# Designing a minibinder for a nuclear transport factor 2 family protein

The target, a nuclear transport factor 2 family protein from Pseudomonadota: MNTQELIDPVINWHKSLEDSDYNLLYELLDEEFTFFSPVVHRPKDKHMGFIYLIAASKAFLNAEDFRYVREIKSNHNAMLEFNCEIDGIEVNGIDTFKWNDEMKFTEMKVYLRPQKSLQVIQQEMEKHLTNPQIWR

The starting binder, 74 residues long: SRMIEKLREVARILNFTEEQYQELVAAYRKAKRENPDASLEEIAIKAARSFAKSMDIEDRLEVYPAVLRFAVNQ

Here is the predicted structure of the unmutated complex.
């Protein structure tokens, strides 16, 4: 059983976002990784989930004052609460993670509040998911 | 035929009816005719936007990456 202190994928998650290191981001995902978006009904596999994560990272990195404000980790699970502002709309959300004994993420699920945050995030995702550069 | 075959796979993944598949193909062909010098990715995006225009945004967010992924991978 691996301890969170030795190999913690959440630490590398933070690093991948801070450095915009999409190669590191991809390597954090298990082959069975499943992504649950707050704005799309169908779960995504590793490859599609990765594309959604890049689009989301661009939406949140370009937002006003993006920051994680609370982190709770236990037994290969994590919940990372964040705040930001997009177009004057407050966005408050939680990134939730599960990982396996190889310290790779097997699930990520994102929750958002308040109701208007979902609308503004849908618009941002539409913009980024239709940008051919993000897909290269 | 290359992109058309990939659009059949999009239709299978998103569980489209045959009618929806044909509408997607028609949107692709229209976008290609209207944009003969555009990249495959640009044509695919225009087709996806036109095809999904009547859908709510949640469904549009499913269609765009499915179509664009196959256009990028050629």
């Amino acid at each position: 059983m691996n301890t969170q202190e030795l190999i913690d994928p959440v630490i590398n998650w933070h690093k991948s976002l801070e450095d915009s290191d999409y190669n590191l981001l991809y390597e954090l995902l298990d082959e069975e990784f499943t992504f649950f978006s707050p704005v799309v009904h169908r779960p995504k596999d590793k490859h599609m989930g990765f594309i959604y994560l890049i689009a989301a990272s661009k939406a949140f990195l370009n937002a006003e004052d993006f920051r994680y404000v609370r982190e709770i980790k236990s037994n290969h699970n994590a919940m990372l609460e964040f705040n930001c502002e997009i177009d004057g709309i407050e966005v408050n959300g939680i990134d939730t993670f599960k990982w396996n004994d190889e310290m790779k993420f097997t699930e990520m699920k994102v929750y958002l509040r308040p109701q208007k945050s979902l609308q503004v995030i849908q618009q941002e995702m539409e913009k980024h998911l239709t940008n051919p550069q993000i897909w290269r | 035929s290359r992109m058309i075959e990939k659009l059949r796979e999009v239709a299978r993944i998103l569980n489209f009816t045959e009618e929806q598949y044909q509408e997607l193909v028609a949107a692709y062909r229209k976008a290609k005719r209207e944009n003969p010098d555009a990249s495959l990715e640009e044509i695919a995006i225009k087709a996806a936007r036109s095809f999904a225009k009547s859908m709510d945004i949640e469904d549009r967010l499913e269609v765009y990456p499915a179509v664009l992924r196959f256009a990028v991978n050629q």

The target site includes a loop carrying positively charged Arg42 and Lys44, a helix bearing nonpolar Met48, Ile51 and aromatic Tyr52, and a helical stretch from Gln122 to Thr130 that holds negatively charged Glu126. A loop with Pro132 and Trp135 follows. The starting binder meets the target through helices 3 and 4.

All structures and binding outcomes here are computed, and none has been measured. Each design modifies the current lead, the best binder so far.

## 1. Ile57Tyr

Problem: Does Ile57Tyr enhance predicted affinity over the starting binder?

Solution: No, it diminishes it. Binder Ile57, in helix 4, rests against target Gln122 and Gln123. The larger tyrosine may fit poorly, but the variant has no reliable pose to confirm this. Isoleucine stays.

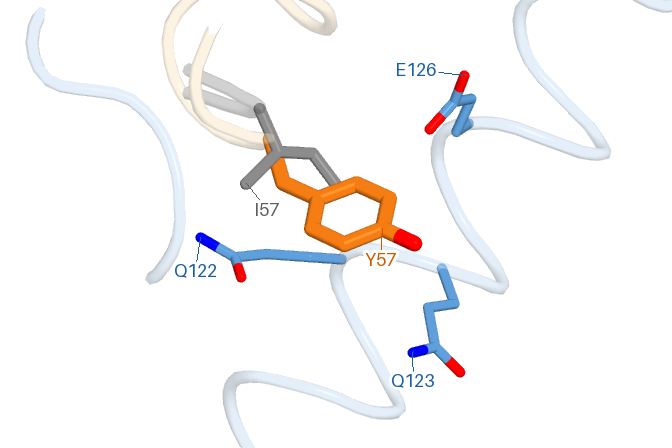
Ile57Tyr near target Gln122, Gln123 and Glu126, with the old side chain gray, the new one orange and target residues blue. Here and below, any dashes link polar atoms that lie close in one sampled model; the text counts only contacts that most of the models share.

## 2. Arg49Leu, Arg60Lys, Glu62Asn, Arg69Lys

Problem: With these replacements, would the modelled complex be more or less stable?

Solution: Far less stable, so all are dropped. In the current lead, Arg49 hydrogen-bonds to target Thr130, and Arg69 lies against target His47 and Met48. Binder Arg60 and Glu62 form salt bridges with target Glu126 and Lys44, respectively. Removing the acid may matter, but the variant cannot be placed confidently and no replacement is isolated.

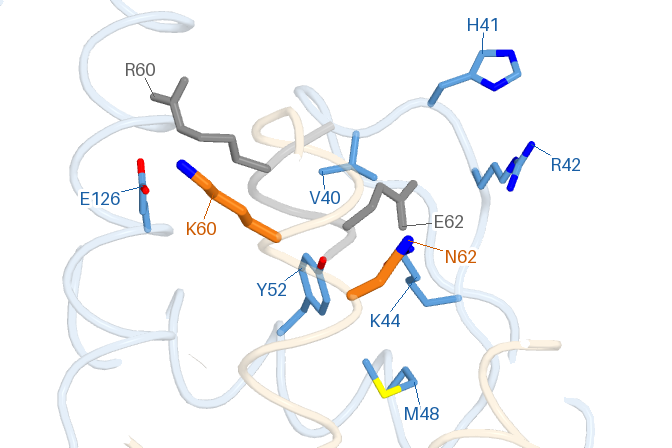
Glu62Asn and Arg60Lys with target Arg42, Lys44 and Glu126.

## 3. Glu62Phe

Problem: Is there any predicted binding penalty from Glu62Phe?

Solution: Yes, a large one, and glutamate stays. Binder Glu62 pairs with target Lys44 and hydrogen-bonds to the backbone of target Arg42. A phenyl ring can do neither, which probably explains the loss, although its placement is uncertain.

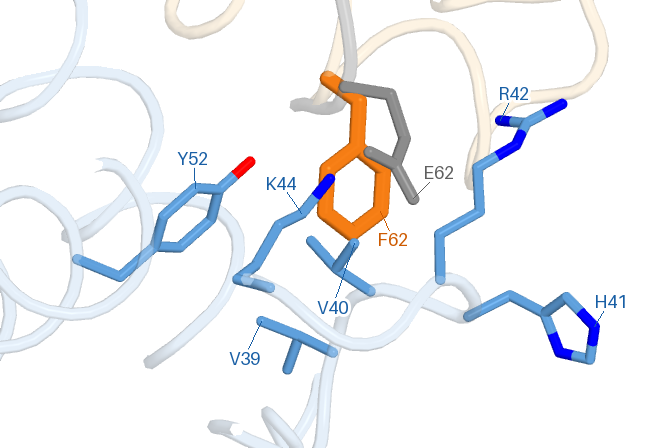
Glu62Phe overlaid on the earlier pose, beside target Arg42 and Lys44.

## 4. Ala66Glu

Problem: Say whether Ala66Glu raises predicted binding.

Solution: It doesn't; it lowers it sharply and is discarded. Binder Ala66, in helix 4, only grazes target Met48. No dependable pose emerges, but a longer, charged side chain may be hard to accommodate beside that nonpolar residue.

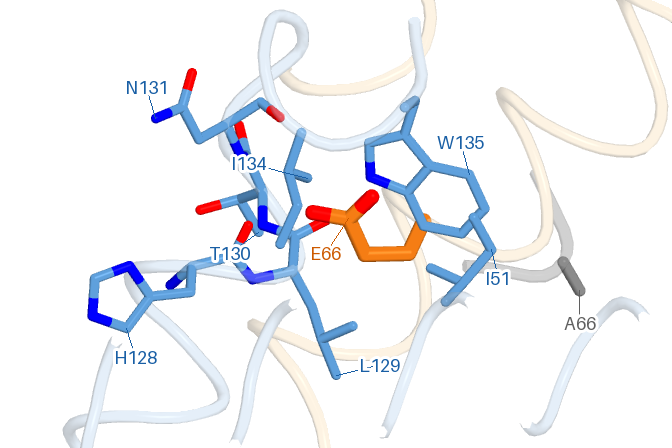
Ala66Glu overlaid on the earlier pose, with target Ile51, Leu129 and Trp135.

## 5. Lys30Glu, Ile57Glu, Arg60Lys, Pro65Lys

Problem: Does this variant show enhanced predicted affinity over the current lead?

Solution: No, greatly diminished, and the lead stands. Binder Lys30, in helix 2, has no stable target contact, whereas the other three positions do. Binder Pro65 nestles against target Met48, Tyr52 and Trp135, plausibly a poor home for charged lysine. Without a trustworthy pose, the cause remains open.

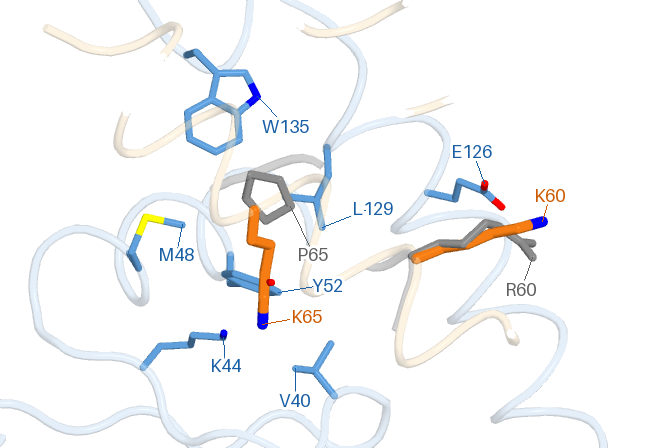
Pro65Lys and Arg60Lys overlaid on the earlier pose, with target Met48, Tyr52 and Glu126.

## 6. Arg49His

Problem: If Arg49His goes into the binder, is the predicted complex more or less stable?

Solution: More stable, and this becomes the current lead. In binder helix 3, arginine's hydrogen bond to target Thr130 gives way to a histidine that just brushes target Glu126 and Thr130. Binder Glu42, Ile45 and Tyr64 gain packing with target Pro132, Trp135 and Leu129, respectively, while binder Pro65 loses target Met48 and Trp135. The shorter side chain may let its neighbors settle better.

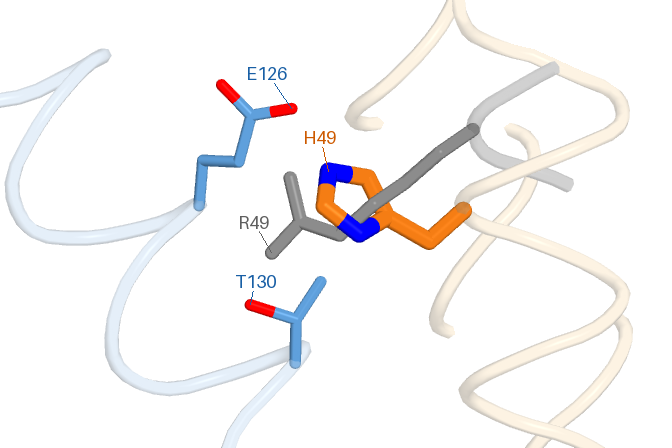
Arg49His beside target Glu126 and Thr130.

## 7. Leu14Tyr, Leu61Ile, Glu62Tyr, Tyr64Ile

Problem: Do these replacements carry a computed binding penalty?

Solution: Yes, a heavy one, so none is kept. Binder Leu14 hardly reaches target Arg42, but binder Leu61 packs broadly, including against target Val40 and Met125. The replacements also remove binder Glu62's charge and the hydrogen bond from binder Tyr64 to target Glu126. Any of these changes could contribute, and the new pose is unresolved.

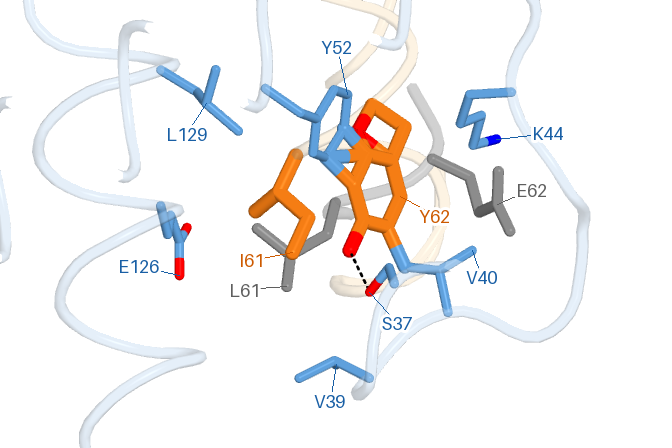
Leu61Ile and Glu62Tyr with target Val40, Lys44 and Tyr52.

## 8. Ile13Leu

Problem: Say whether Ile13Leu raises modelled binding.

Solution: It does, greatly, and it joins the current lead. In binder helix 1, isoleucine only skims target Met48, whereas leucine packs against it. Moving the branch farther from the backbone seems to improve the nonpolar fit. Binder Ile57 and Pro65 also gain contact with target Glu126 and Leu129, respectively, though binder Glu62 loses its hydrogen bond to the target's Arg42 backbone.

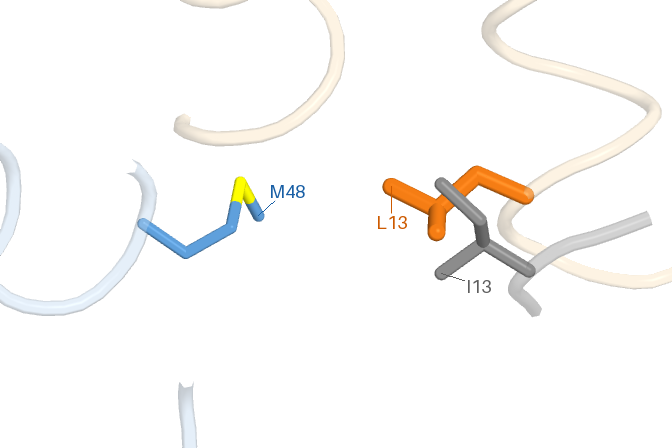
Ile13Leu beside target Met48.

## 9. His49Met, Ile57Gln, Glu62Asp, Pro65Ala

Problem: Is this variant expected to show enhanced affinity over the current lead?

Solution: Yes, enhanced in the prediction, and all four carry forward. Binder Met49 and Gln57 retain contact with target Thr130 and Gln122, respectively. Binder Asp62 gives up target Val40 but keeps the Lys44 salt bridge, adds one with target Arg42 and hydrogen-bonds to target Tyr52. Binder Ala65 sits on target Met48 and Tyr52, trading away proline's contact with target Leu129. The shorter acid may suit the basic loop, and alanine generally suits helices, but neither can be credited alone.

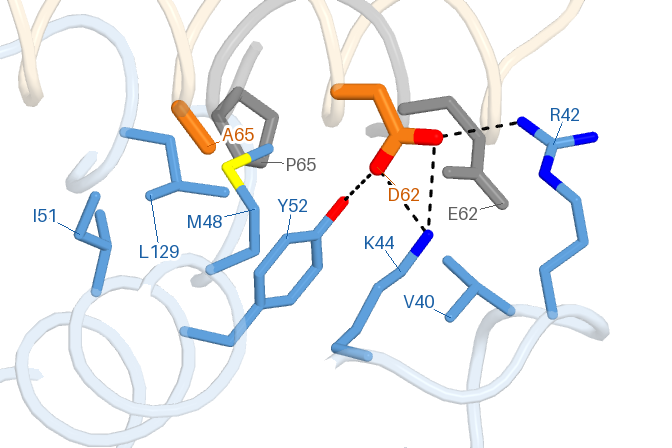
Glu62Asp and Pro65Ala with target Arg42, Lys44, Met48 and Tyr52.

## 10. Gln57Arg, Glu58Gln, Arg69Ile, Asn73Leu

Problem: Would these replacements make the computed complex more or less stable?

Solution: Much less stable, so the lead is unchanged. Binder Arg57 gains a salt bridge to target Glu126, and binder Ile69 and Leu73 maintain packing. However, neutralizing binder Glu58 removes its bridges to target Arg42 and Lys44. Binder Asp62 also loses its bridge to target Arg42, and binder Tyr64 its hydrogen bond. These polar losses probably outweigh the gains.

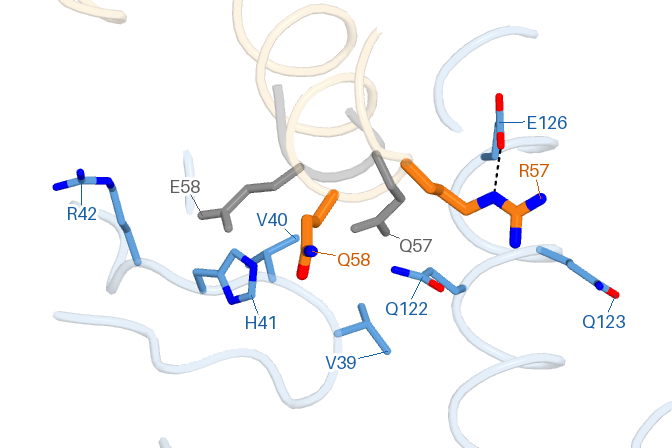
Glu58Gln and Gln57Arg with target His41, Arg42, Gln122 and Glu126.

## 11. Gln57Asn, Glu58Tyr, Leu61Tyr, Tyr64Met

Problem: Any predicted binding penalty from this set?

Solution: Yes, a severe one, and the set is dropped. It removes binder Glu58's charge and Tyr64's hydroxyl, and puts a bulky ring where binder Leu61 fits among target Tyr52, Met125, Glu126 and Leu129. Lost polar bonds and crowding are both plausible, with no reliable pose to distinguish them.

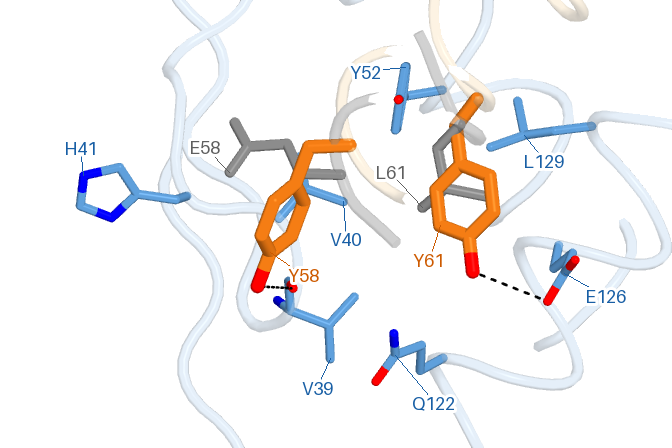
Leu61Tyr and Glu58Tyr with target Val40, His41, Tyr52 and Leu129.

## 12. Leu68Ile

Problem: Say whether Leu68Ile raises computed binding.

Solution: It doesn't; predicted binding is essentially flat, and leucine stays. Both isomers reach from binder helix 4 to target Ile51 and Leu129, with isoleucine exchanging target Ile134 for Trp135. This nonpolar patch appears to accept either shape.

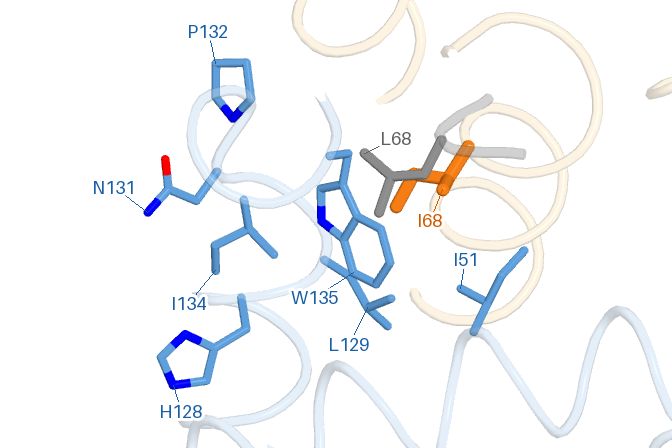
Leu68Ile with target Ile51, Leu129, Ile134 and Trp135.

## 13. Ile45Leu

Problem: Does Ile45Leu enhance modelled affinity over the current lead?

Solution: No, it is comparable, and isoleucine remains. Either side chain in binder helix 3 rests on target Thr130 and Pro132, consistent with their similar size and chemistry.

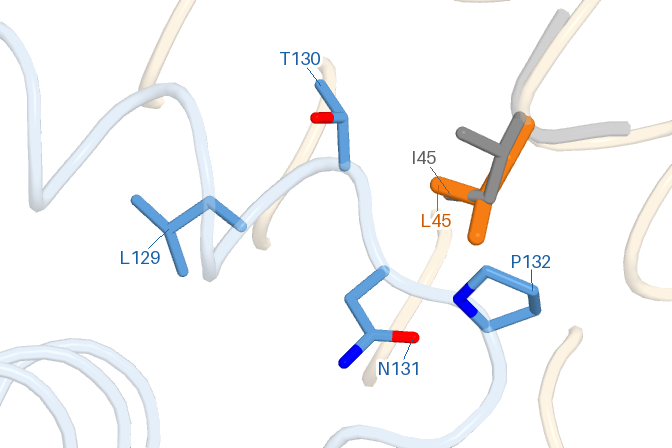
Ile45Leu beside target Thr130 and Pro132.

## 14. Glu41Arg, Leu61Ala, Tyr64Arg, Arg69Leu

Problem: With these in the binder, is the predicted complex more or less stable?

Solution: Far less stable, and none is retained. Binder Glu41 scarcely meets target Pro132, while binder Arg69 lies along target His47 and Ile51. Binder Leu61 and Tyr64 both cover target Leu129, so shrinking one and charging the other may undo central packing. The variant's pose is too uncertain to check.

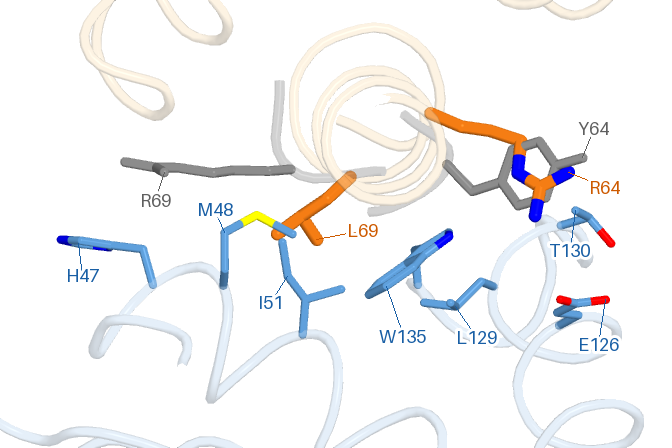
Tyr64Arg and Arg69Leu with target His47, Ile51, Glu126 and Leu129.

## 15. Leu61Met, Tyr64Trp, Ala65Gly, Arg69Ala

Problem: Is a binding penalty predicted for these replacements?

Solution: Yes, a penalty, so the lead holds. Binder Met61 and Trp64 still pack widely, but tyrosine's hydrogen bond to target Glu126 disappears. Binder Gly65 and Ala69 make only glancing contacts where their predecessors pack against the target helix spanning His47 to Tyr52. Thinner packing and glycine's flexibility may add to the cost.

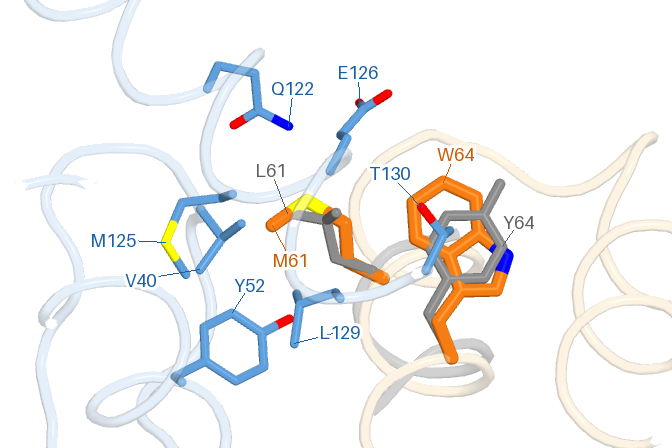
Leu61Met and Tyr64Trp with target Tyr52, Glu126 and Leu129.

## 16. Arg60Tyr

Problem: Say whether Arg60Tyr raises predicted binding.

Solution: It doesn't; it lowers it steeply, and arginine stays. Binder Arg60 forms a salt bridge with target Glu126, whereas tyrosine finds no lasting partner. The binder shifts, and its helix 3 loses contacts with target Thr130 and Pro132. The charge pair therefore seems to help position the binder.

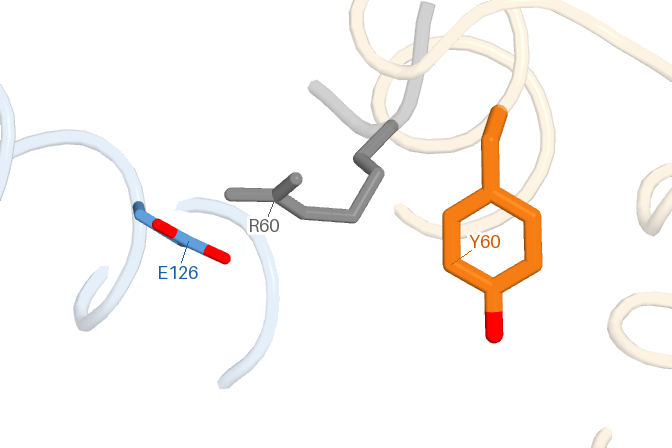
Arg60Tyr with target Glu126.

## 17. Val72Phe

Problem: Does Val72Phe enhance computed affinity over the current lead?

Solution: No, it is comparable, so valine is kept. At the end of binder helix 4, phenylalanine preserves contact with target Pro132 and adds target Trp135. Binder Asp62 meanwhile loses its bridge to target Arg42, perhaps offsetting the extra packing.

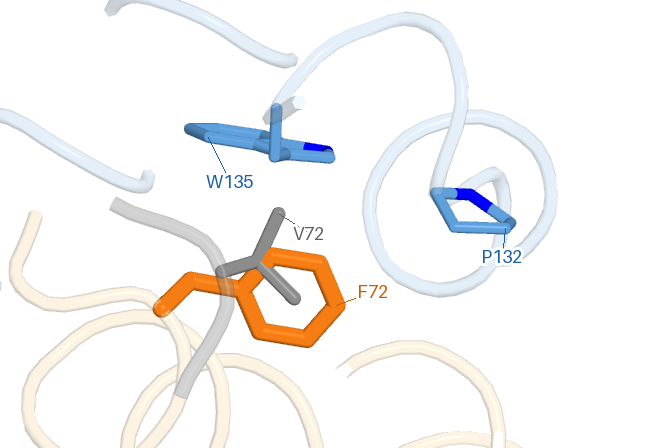
Val72Phe beside target Pro132 and Trp135.

## What this target wants

The best overall is design 9, predicted to bind far better than the start. It carries Ile13Leu, Arg49Met, Ile57Gln, Glu62Asp and Pro65Ala.

Its sequence: SRMIEKLREVARLLNFTEEQYQELVAAYRKAKRENPDASLEEIAIKAAMSFAKSMDQEDRLDVYAAVLRFAVNQ

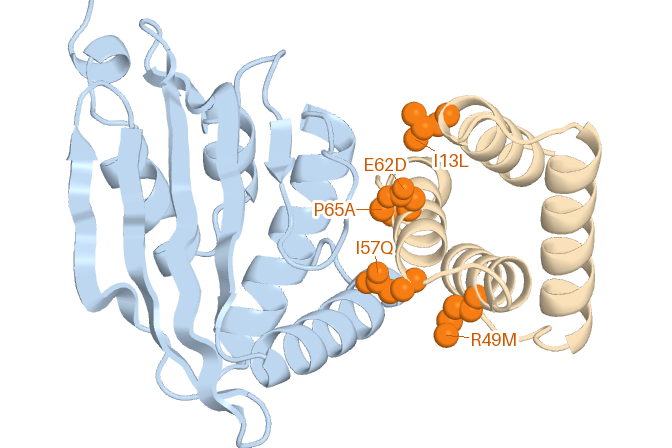
The whole final complex, with the target pale blue, the binder pale orange and side chains that differ from the start as orange spheres.

The predictions favor a binder whose helix 4 combines matched charges with nonpolar packing. Acids at binder positions 58, 59 and 62 face the target's Arg42 and Lys44 loop, while binder Arg60 and Tyr64 engage target Glu126. Binder Leu61, a small Ala65 and leucine or isoleucine at 68 cover the surface around target Ile51, Tyr52 and Leu129. From helix 1, leucine at 13 is strongly favored over isoleucine against target Met48.

Binder positions 45 and 72 tolerate the nonpolar alternatives tried, without predicted gain. Single replacements argue against tyrosine at 57 or 60, phenylalanine at 62 and glutamate at 66. Less conclusively, the combined designs warn against neutralizing 58, markedly resizing 61, giving up tyrosine at 64 or placing a charge at 65.